# Editing an antibody Fv against a YlbF family regulator

The target is the YlbF family regulator from Agrilactobacillus fermenti: MADKQLDQQLAALPADIRQALTAVTEAIAAVPTIQTYQQIEAQVKHNRPLQKQQQQLERAQKEIVAYQRIQKNKAALAAKTKADHLEKAIETDPLTIAYRQSLYEANELLEYMTHYFQAQLDKILADKDQ

The starting Fv, numbered sequentially along each of its heavy (H:) and light (L:) chains, is: VH: EVQLVESGGGLVQPGRSLTLSCGASGFTFSLYAMHWVRQAPGKGLEWVSGISGDGSSTGYADSVKGRFIISRDNAKNSLYLHMRSLTAEDTALYYCAKGLGVISFGLSGMDYWGQGTLVTVSS VL: QSVLTQPPSVSAAPGQKVAISCSGSTSTIRYSRVSWYQQFPGTAPKLLLYDNNKRPSGIPDRFSGSKSGTSATLGITGLQTGDEAVYFCSTWQVFFKRALFGGGTKLTVL

This is the structural model for those sequences.
Amino acid sequence: MADKQLDQQLAALPADIRQALTAVTEAIAAVPTIQTYQQIEAQVKHNRPLQKQQQQLERAQKEIVAYQRIQKNKAALAAKTKADHLEKAIETDPLTIAYRQSLYEANELLEYMTHYFQAQLDKILADKDQ
Amino acid sequence: EVQLVESGGGLVQPGRSLTLSCGASGFTFSLYAMHWVRQAPGKGLEWVSGISGDGSSTGYADSVKGRFIISRDNAKNSLYLHMRSLTAEDTALYYCAKGLGVISFGLSGMDYWGQGTLVTVSS
Amino acid sequence: QSVLTQPPSVSAAPGQKVAISCSGSTSTIRYSRVSWYQQFPGTAPKLLLYDNNKRPSGIPDRFSGSKSGTSATLGITGLQTGDEAVYFCSTWQVFFKRALFGGGTKLTVL
Repeated sequence: MADKQLDQQLAALPADIRQALTAVTEAIAAVPTIQTYQQIEAQVKHNRPLQKQQQQLERAQKEIVAYQRIQKNKAALAAKTKADHLEKAIETDPLTIAYRQSLYEANELLEYMTHYFQAQLDKILADKDQ
Repeated sequence: EVQLVESGGGLVQPGRSLTLSCGASGFTFSLYAMHWVRQAPGKGLEWVSGISGDGSSTGYADSVKGRFIISRDNAKNSLYLHMRSLTAEDTALYYCAKGLGVISFGLSGMDYWGQGTLVTVSS
Repeated sequence: QSVLTQPPSVSAAPGQKVAISCSGSTSTIRYSRVSWYQQFPGTAPKLLLYDNNKRPSGIPDRFSGSKSGTSATLGITGLQTGDEAVYFCSTWQVFFKRALFGGGTKLTVL
């Protein structure tokens, strides 16, 4: 829904402005930091063993809540132990470690770009308000 | 300046529902993840829930999963927490907090916080 | 449950320095980035450090952070009476889309 409104606003811009925005977007997508993140994200998305572990963890977490609601404390503890084991296995997997690192680096770059663009817009608007 | 203002807290009976709201201003709301963090009287901080800038991804603490629903309305610069099946353990001051990063929520921390809205669950 | 452990309290005199520890595990500290929050009585938490050791604008350089193995440390030098607060560590579990907070450390400046 938000994407439709953004698409309409972009289409209303002059053609030369749209072309410049497209060029910036393409340049950002070509930055090695962004490409590395996208490649690792795709590996995570298609890793069947990791997805199976995530499904097993979700079931264990639901069991904790269910057993606690009916005051079966020993069963809740057993489910928590299973969940803790799965969490540790997922968090220490080399792929999830690489994913975290690539996400941190990509986010840092985009944060700098966002702040840079906002600062340039603020300069333009401040001059106009004088 | 960034401002976050929570509302909707109050006294409720166990088993009831309550919706909290957080109005945001001073930043581009839709770019940033938003969070609810609670603090029981005399206790530490407990992360409750988070939502990505576009609303497409959410997360919940185990203690609230299945009972609480986070949502946002980017056109209104508003964050919500829909709380159901409340218990005494949910009694706390509920903070609205802005995430620092733009790609994923929670990644680098929460740089702006509201003053909180108090929820008391008591018979 | 994953737990971040902090000492309940620490104290030191004005002008001295203090270290506040945050202990976790391989999954909660070693492969995660740590943030720190300062909370004065009756007020909201304030971000003090993020990404292990980075300071937001307005945070003086006498606040520092480090991480080694499964432990993170907040260092405060040149202690002032105005530093008396509760300090929380936090990490984000990216794959599980959730945050963890330590139990908090009350700093007393005496």

Every binding outcome here is judged from a predicted structure, so both structures and outcomes are computed rather than measured.

Step 1. H:G101R + L:Q93L + L:F95L + L:F96L sends computed binding far down from that of the starting Fv, which remains the working design. Before the replacements, L:Phe95 lies against target Val44, Leu50, Gln54, Ile90 and Thr96, and L:Phe96 against target Leu57, Glu87, Ile90 and Glu91, while H:Gly101 and L:Gln93 only graze the target. The variant cannot be placed with confidence, so its contacts are unknown. Leucine keeps the hydrophobic character of the two rings but may cover too little surface, although any of the four changes could be responsible.

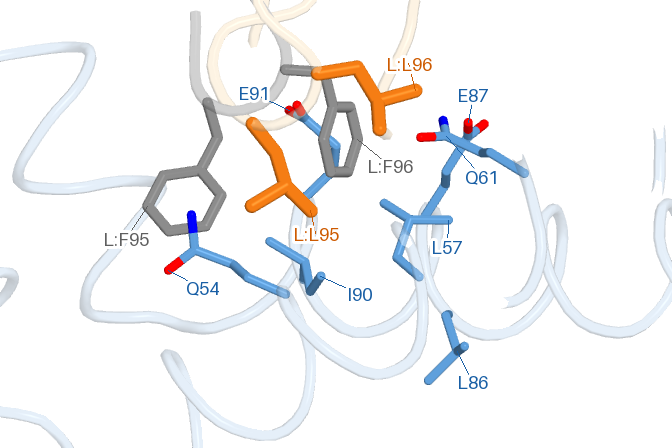
L:F95L and L:F96L are laid onto the earlier pose near target Gln54, Leu57, Glu87 and Ile90, with old side chains in gray, new ones in orange and target residues in blue. These views use one predicted model apiece and draw its polar contacts as dashes; a bond that most other predictions lack is treated as absent in the text.

Step 2. With L:S32V + L:R33L + L:F95N, the predicted effect is strongly negative, and the replacements are dropped. In the working design, L:Ser32 brushes target Tyr104, and L:Arg33 both rests on that residue and makes a backbone hydrogen bond with it. No reliable complex emerges for the variant. A small polar asparagine seems a poor match for the largely nonpolar surroundings of L:Phe95, but its effect cannot be separated from the two changes in CDR-L1.

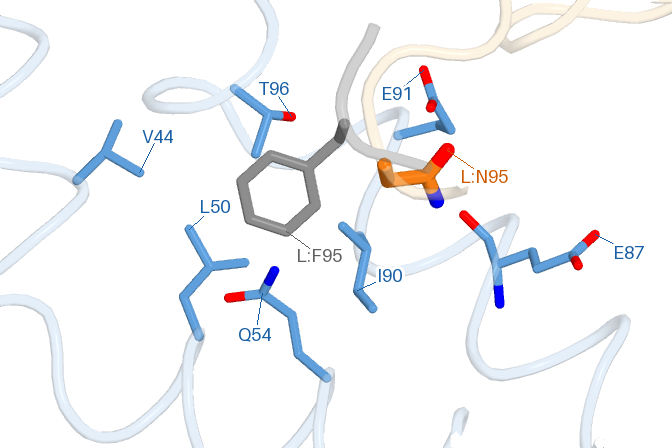
L:F95N is overlaid on the earlier pose among target Val44, Leu50, Gln54, Ile90 and Thr96.

Step 3. H:Y32D + H:I103S + H:S104T + L:S27N comes out far behind in the prediction, leaving the working design as it is. The best-connected residue replaced is H:Ile103 in CDR-H3, which meets target Leu103, Ala106, Asn107 and Leu110 and has a backbone hydrogen bond with Asn107. L:Ser27 touches target Glu91, and the other two make only glancing contact. Serine offers much less nonpolar surface than isoleucine, but with four changes and an uncertain binding position, the cause stays open.

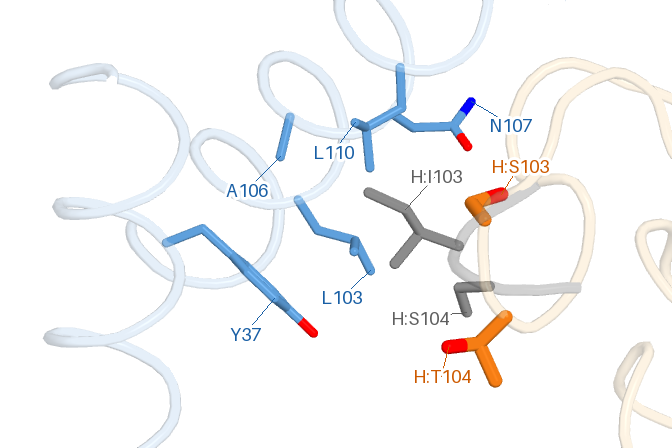
H:I103S and H:S104T are shown on the earlier pose beside target Leu103, Ala106, Asn107 and Leu110.

Step 4. For H:L107Y + L:T26R + L:F95L + L:R98Q, predicted binding is greatly reduced, and nothing is kept. H:Leu107 normally sits against target Leu103, Tyr104 and Asn107, L:Thr26 touches target Thr92, and L:Arg98 forms a salt bridge with target Glu87. Neutral glutamine cannot supply that charge pairing, and the ring at L:95 is removed again. Either loss could matter, as could the bulkier side chains at the other two sites, and the model is too uncertain to say which.

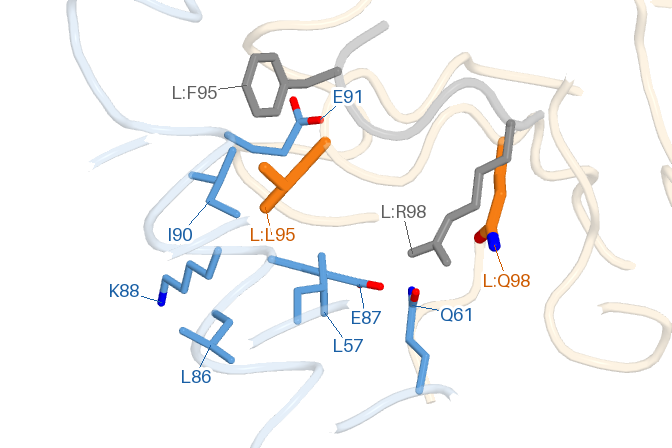
L:F95L and L:R98Q are superimposed on the earlier pose near target Leu57, Gln61, Glu87 and Ile90.

Step 5. H:I103G + H:S104L + L:A99M leaves predicted binding essentially unchanged, so the working design stays. Glycine gives up all the steady contacts of H:Ile103, and neither H:Leu104 nor L:Met99 makes any. H:Val102 also loses its backbone hydrogen bond with target Asn107, and L:Phe95 its contact with target Val44. In exchange, H:Leu31 reaches target Thr114 and L:Val94 reaches target Leu103. These gains may offset the losses, and the result suggests that H:Ile103 is not indispensable, however well connected it looks.

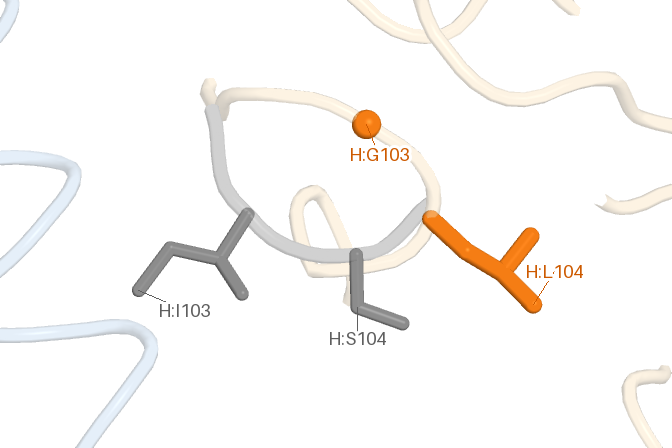
H:I103G and H:S104L are shown with the old binder laid onto the new pose and no target residue close enough to draw.

Step 6. Computed binding goes down with H:G101N + H:L107W + L:V94E, and the set is discarded. L:Val94, in CDR-L3, lies against target Tyr99 and Arg100. Glutamate might seem a natural partner for that arginine, but it also puts a charge where a compact nonpolar group sat, while tryptophan needs far more room than H:Leu107. Both are possible explanations only, since the variant has no dependable placement on the target.

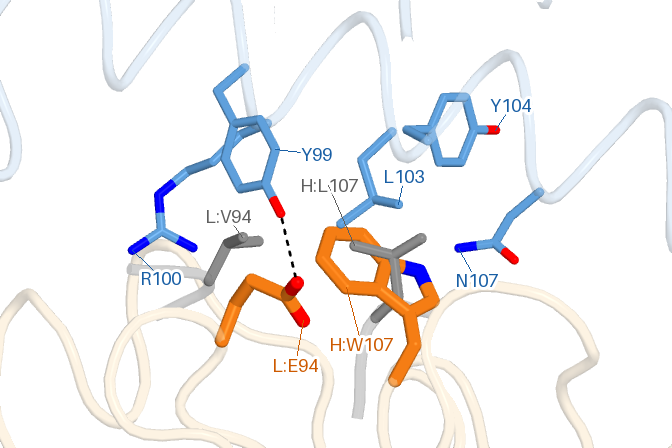
H:L107W and L:V94E appear with target Tyr99, Arg100, Leu103, Tyr104 and Asn107.

Step 7. H:G101A + H:V102H + H:L107I improves predicted binding, and the variant becomes the working design. H:His102 keeps valine's backbone hydrogen bond with target Asn107 and its contact with Leu110, then extends along the helix to Glu111 and Thr114. H:Ile107 meets the same three target residues as leucine did, H:Ala101 only skims target Asn107, and H:Ile103 loses its packing against that residue. The wider reach of the polar histidine ring is a plausible source of the gain, though the three replacements are not tested separately.

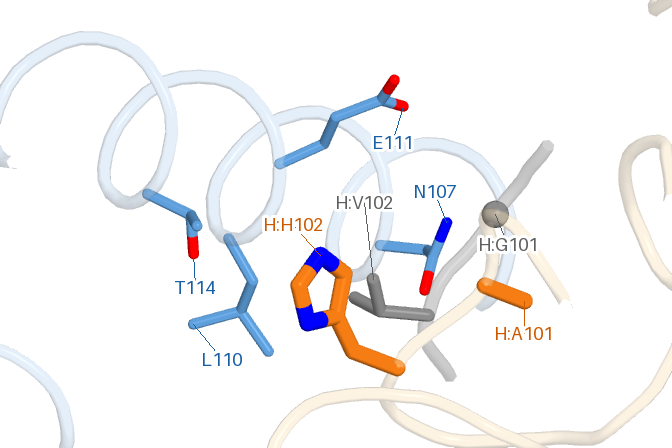
H:V102H and H:G101A are drawn beside target Asn107, Leu110, Glu111 and Thr114.

Step 8. The predicted effect of L:F95A is sharply negative, so phenylalanine is retained. Its ring spans target Val44, Leu50, Gln54, Ile90 and Thr96, a distance that alanine's methyl group cannot cover, and the complex is no longer modelled with confidence. Because this replacement comes alone, it shows that the position matters in its own right. The ring probably anchors CDR-L3 between the target's helices.

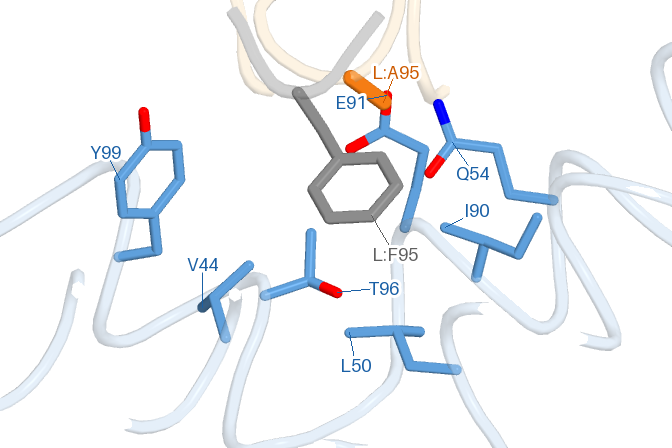
L:F95A is placed on the earlier pose among target Val44, Leu50, Gln54, Ile90 and Thr96.

Step 9. L:V94P falls far behind the working design in the prediction and is set aside. The valine now contacts target Tyr99, Arg100 and Tyr104, whereas the proline variant has no trustworthy binding position. Proline is also small and nonpolar, so those properties alone are not enough. It restricts the backbone and lacks an amide hydrogen, which may distort the loop just before the aromatic pair at L:95 and L:96.

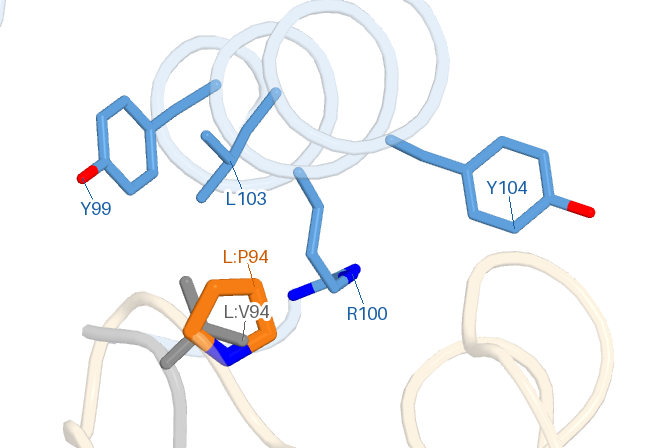
L:V94P is shown next to target Tyr99, Arg100, Leu103 and Tyr104.

Step 10. With L:F95Y, computed binding goes up, and tyrosine joins the working design. The ring still lies against target Val44, Gln54, Ile90 and Thr96, and although contact with Leu50 is lost, a hydrogen bond to Gln54 appears. Next door, L:Val94 picks up target Leu103. Tyrosine seems to suit this mixed site because it keeps the broad aromatic face while adding a hydroxyl for a polar neighbor.

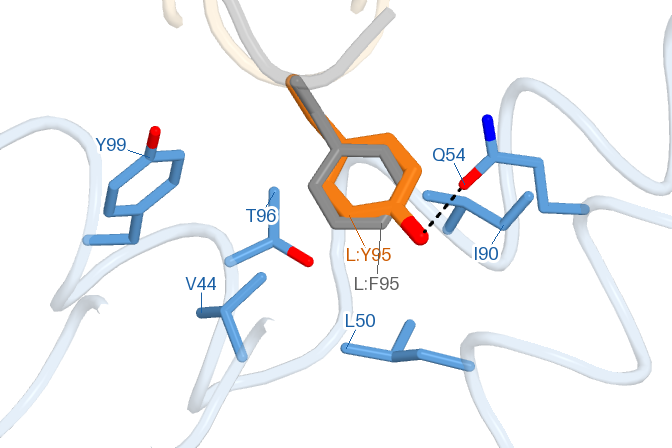
L:F95Y is seen with target Val44, Leu50, Gln54, Ile90 and Thr96.

Step 11. L:V94Q reduces predicted binding by a wide margin, so valine stays. By this point it nestles against target Tyr99, Arg100, Leu103 and Tyr104, and with glutamine the model cannot settle on a convincing complex. A longer, polar side chain probably fits poorly against these largely nonpolar surfaces. Taken with the proline result, this suggests that the site needs a compact hydrophobic residue that also preserves the loop's shape.

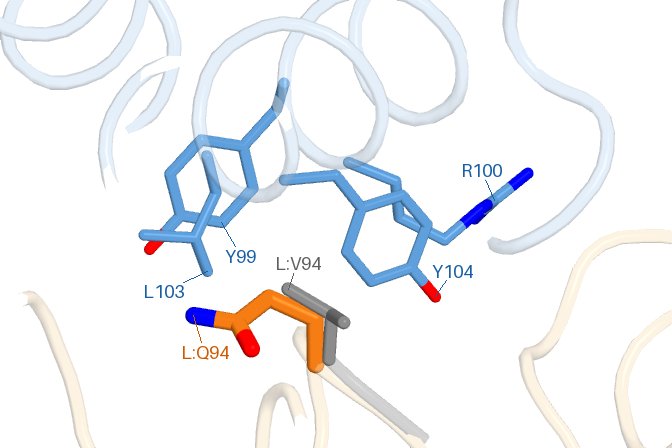
L:V94Q is overlaid on the earlier pose beside target Tyr99, Arg100, Leu103 and Tyr104.

Step 12. Under L:S27Y + L:Y31R + L:R33I, computed binding goes steeply down, and the working design is unaltered. In that design, L:Ser27 touches target Glu91, and L:Tyr31 lies against target Thr92 and Arg100, with a backbone hydrogen bond to Tyr104. L:Arg33 rests on target Tyr104 and forms a salt bridge with Glu108. The replacements remove that charge pair and put a positive charge where it may repel target Arg100. With no reliable structure for the variant, the blame cannot be divided.

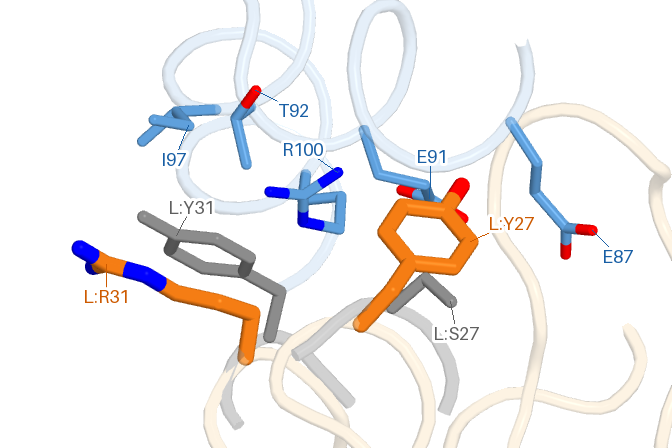
L:Y31R and L:S27Y are laid onto the earlier pose near target Glu87, Glu91, Thr92 and Arg100.

Step 13. H:L100E + L:Y95F + L:F96Y has a strongly negative predicted effect and is not carried forward. H:Leu100 has no lasting target contact, L:Tyr95 hydrogen-bonds to target Gln54, and L:Phe96 lies against target Leu57, Glu87, Ile90 and Glu91. The variant's placement is uncertain. Phenylalanine at L:95 served in earlier working designs, so that reversal alone seems unlikely to explain so large a drop. The extra hydroxyl at L:96 may not fit, or the new charge at H:100 may disturb CDR-H3.

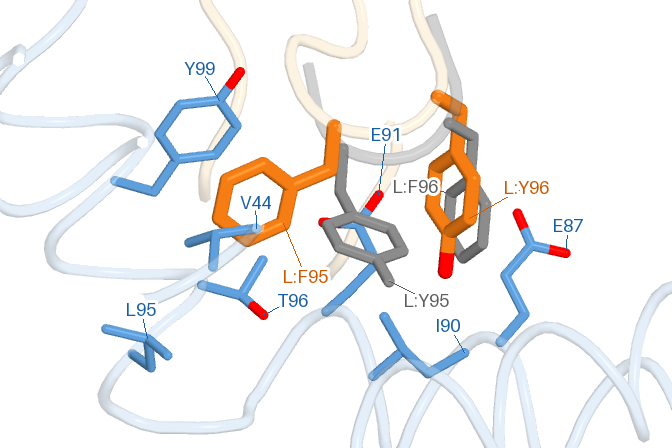
L:Y95F and L:F96Y are superimposed on the earlier pose with target Val44, Glu87, Ile90, Glu91 and Thr96.

Step 14. H:S104A + H:S108G + L:Y31E + L:A99M comes out ahead in the prediction, and all four enter the working design. L:Glu31 keeps tyrosine's contacts with target Thr92 and Arg100, adds Glu91, and forms a salt bridge with Arg100, which also replaces Tyr104 as its backbone hydrogen-bond partner. H:Ala104 touches target Leu103 as serine did, while H:Gly108 and L:Met99 make no steady contact. Elsewhere, H:Ile103 regains packing against target Asn107, L:Thr26 meets target Lys88 and L:Trp92 meets target Leu103, but L:Arg33 loses its salt bridge with target Glu108. The new charge pair is an appealing explanation, though no variant isolates it.

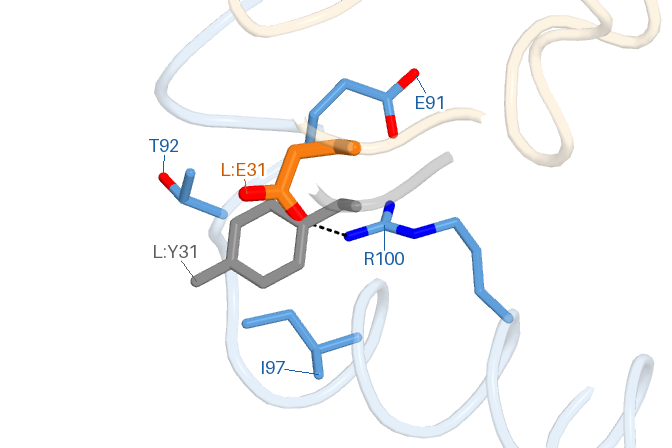
L:Y31E is drawn with target Glu91, Thr92, Ile97 and Arg100.

Step 15. After L:Y95T, predicted binding is much reduced, and tyrosine is kept. Its ring lies against target Val44, Gln54, Ile90 and Thr96, whereas threonine only brushes Gln54 and Ile90. Other contacts go too: H:Ile103 packing against target Asn107, L:Thr26 against target Lys88, and a hydrogen bond from L:Ser27 to target Glu91. A hydroxyl on a short side chain is apparently no substitute for the ring, which may help seat the whole Fv.

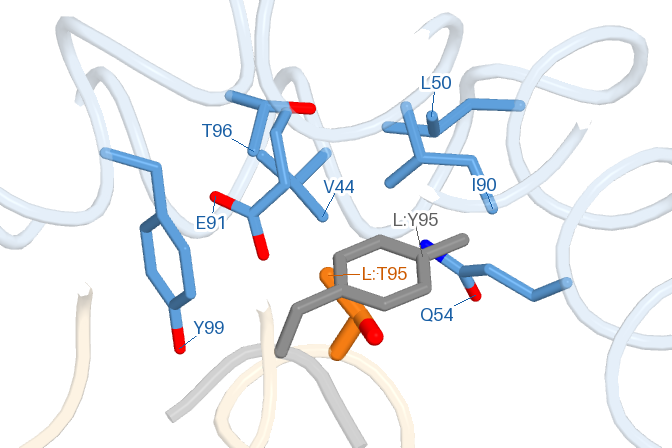
L:Y95T is shown among target Val44, Leu50, Gln54, Ile90 and Thr96.

The best design overall is the one from step 14. It carries H:G101A + H:V102H + H:S104A + H:L107I + H:S108G + L:Y31E + L:F95Y + L:A99M, is modelled with a confident interface, and comes out far ahead of the starting Fv in predicted binding.

Its sequence is: VH: EVQLVESGGGLVQPGRSLTLSCGASGFTFSLYAMHWVRQAPGKGLEWVSGISGDGSSTGYADSVKGRFIISRDNAKNSLYLHMRSLTAEDTALYYCAKGLAHIAFGIGGMDYWGQGTLVTVSS VL: QSVLTQPPSVSAAPGQKVAISCSGSTSTIRESRVSWYQQFPGTAPKLLLYDNNKRPSGIPDRFSGSKSGTSATLGITGLQTGDEAVYFCSTWQVYFKRMLFGGGTKLTVL

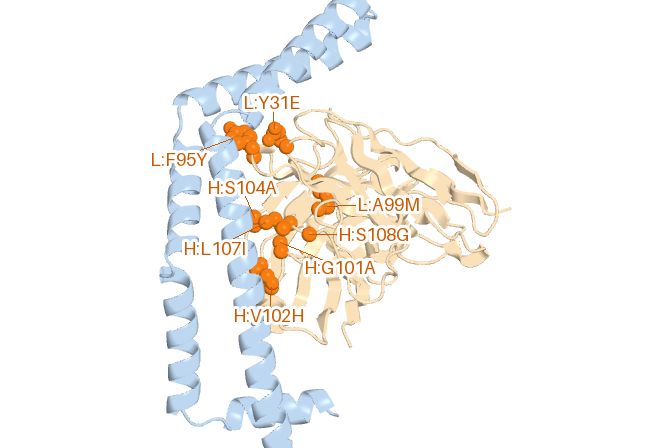
The whole final complex is shown with the target in pale blue, the binder in pale orange and the side chains that differ from the start as orange spheres.

Against this helical target, the predictions most clearly favor an aromatic ring at L:95, facing target Val44, Gln54, Ile90 and Thr96. Tyrosine does best of those tried, although its hydrogen bond to Gln54 is absent from the final model. Beside it, they favor valine at L:94 against target Tyr99, Arg100 and Leu103. L:Phe96, against target Leu57 and Ile90, also looks worth keeping, though it is only ever replaced alongside other residues.

Support for the remaining positions likewise comes from combined replacements. The favored design pairs opposite charges, L:Glu31 with target Arg100 and L:Arg98 with target Glu87. Its CDR-H3 follows the target helix from Leu103 to Thr114, with histidine at H:102 and aliphatic side chains at H:103, H:104 and H:107, although H:Ile103 can be lost at little predicted cost in one combination.

The predictions argue most directly against shrinking L:95 or putting proline or glutamine at L:94. More tentatively, they discourage glutamate at L:94, a large aromatic residue at H:107 and a positive charge at L:31 facing target Arg100.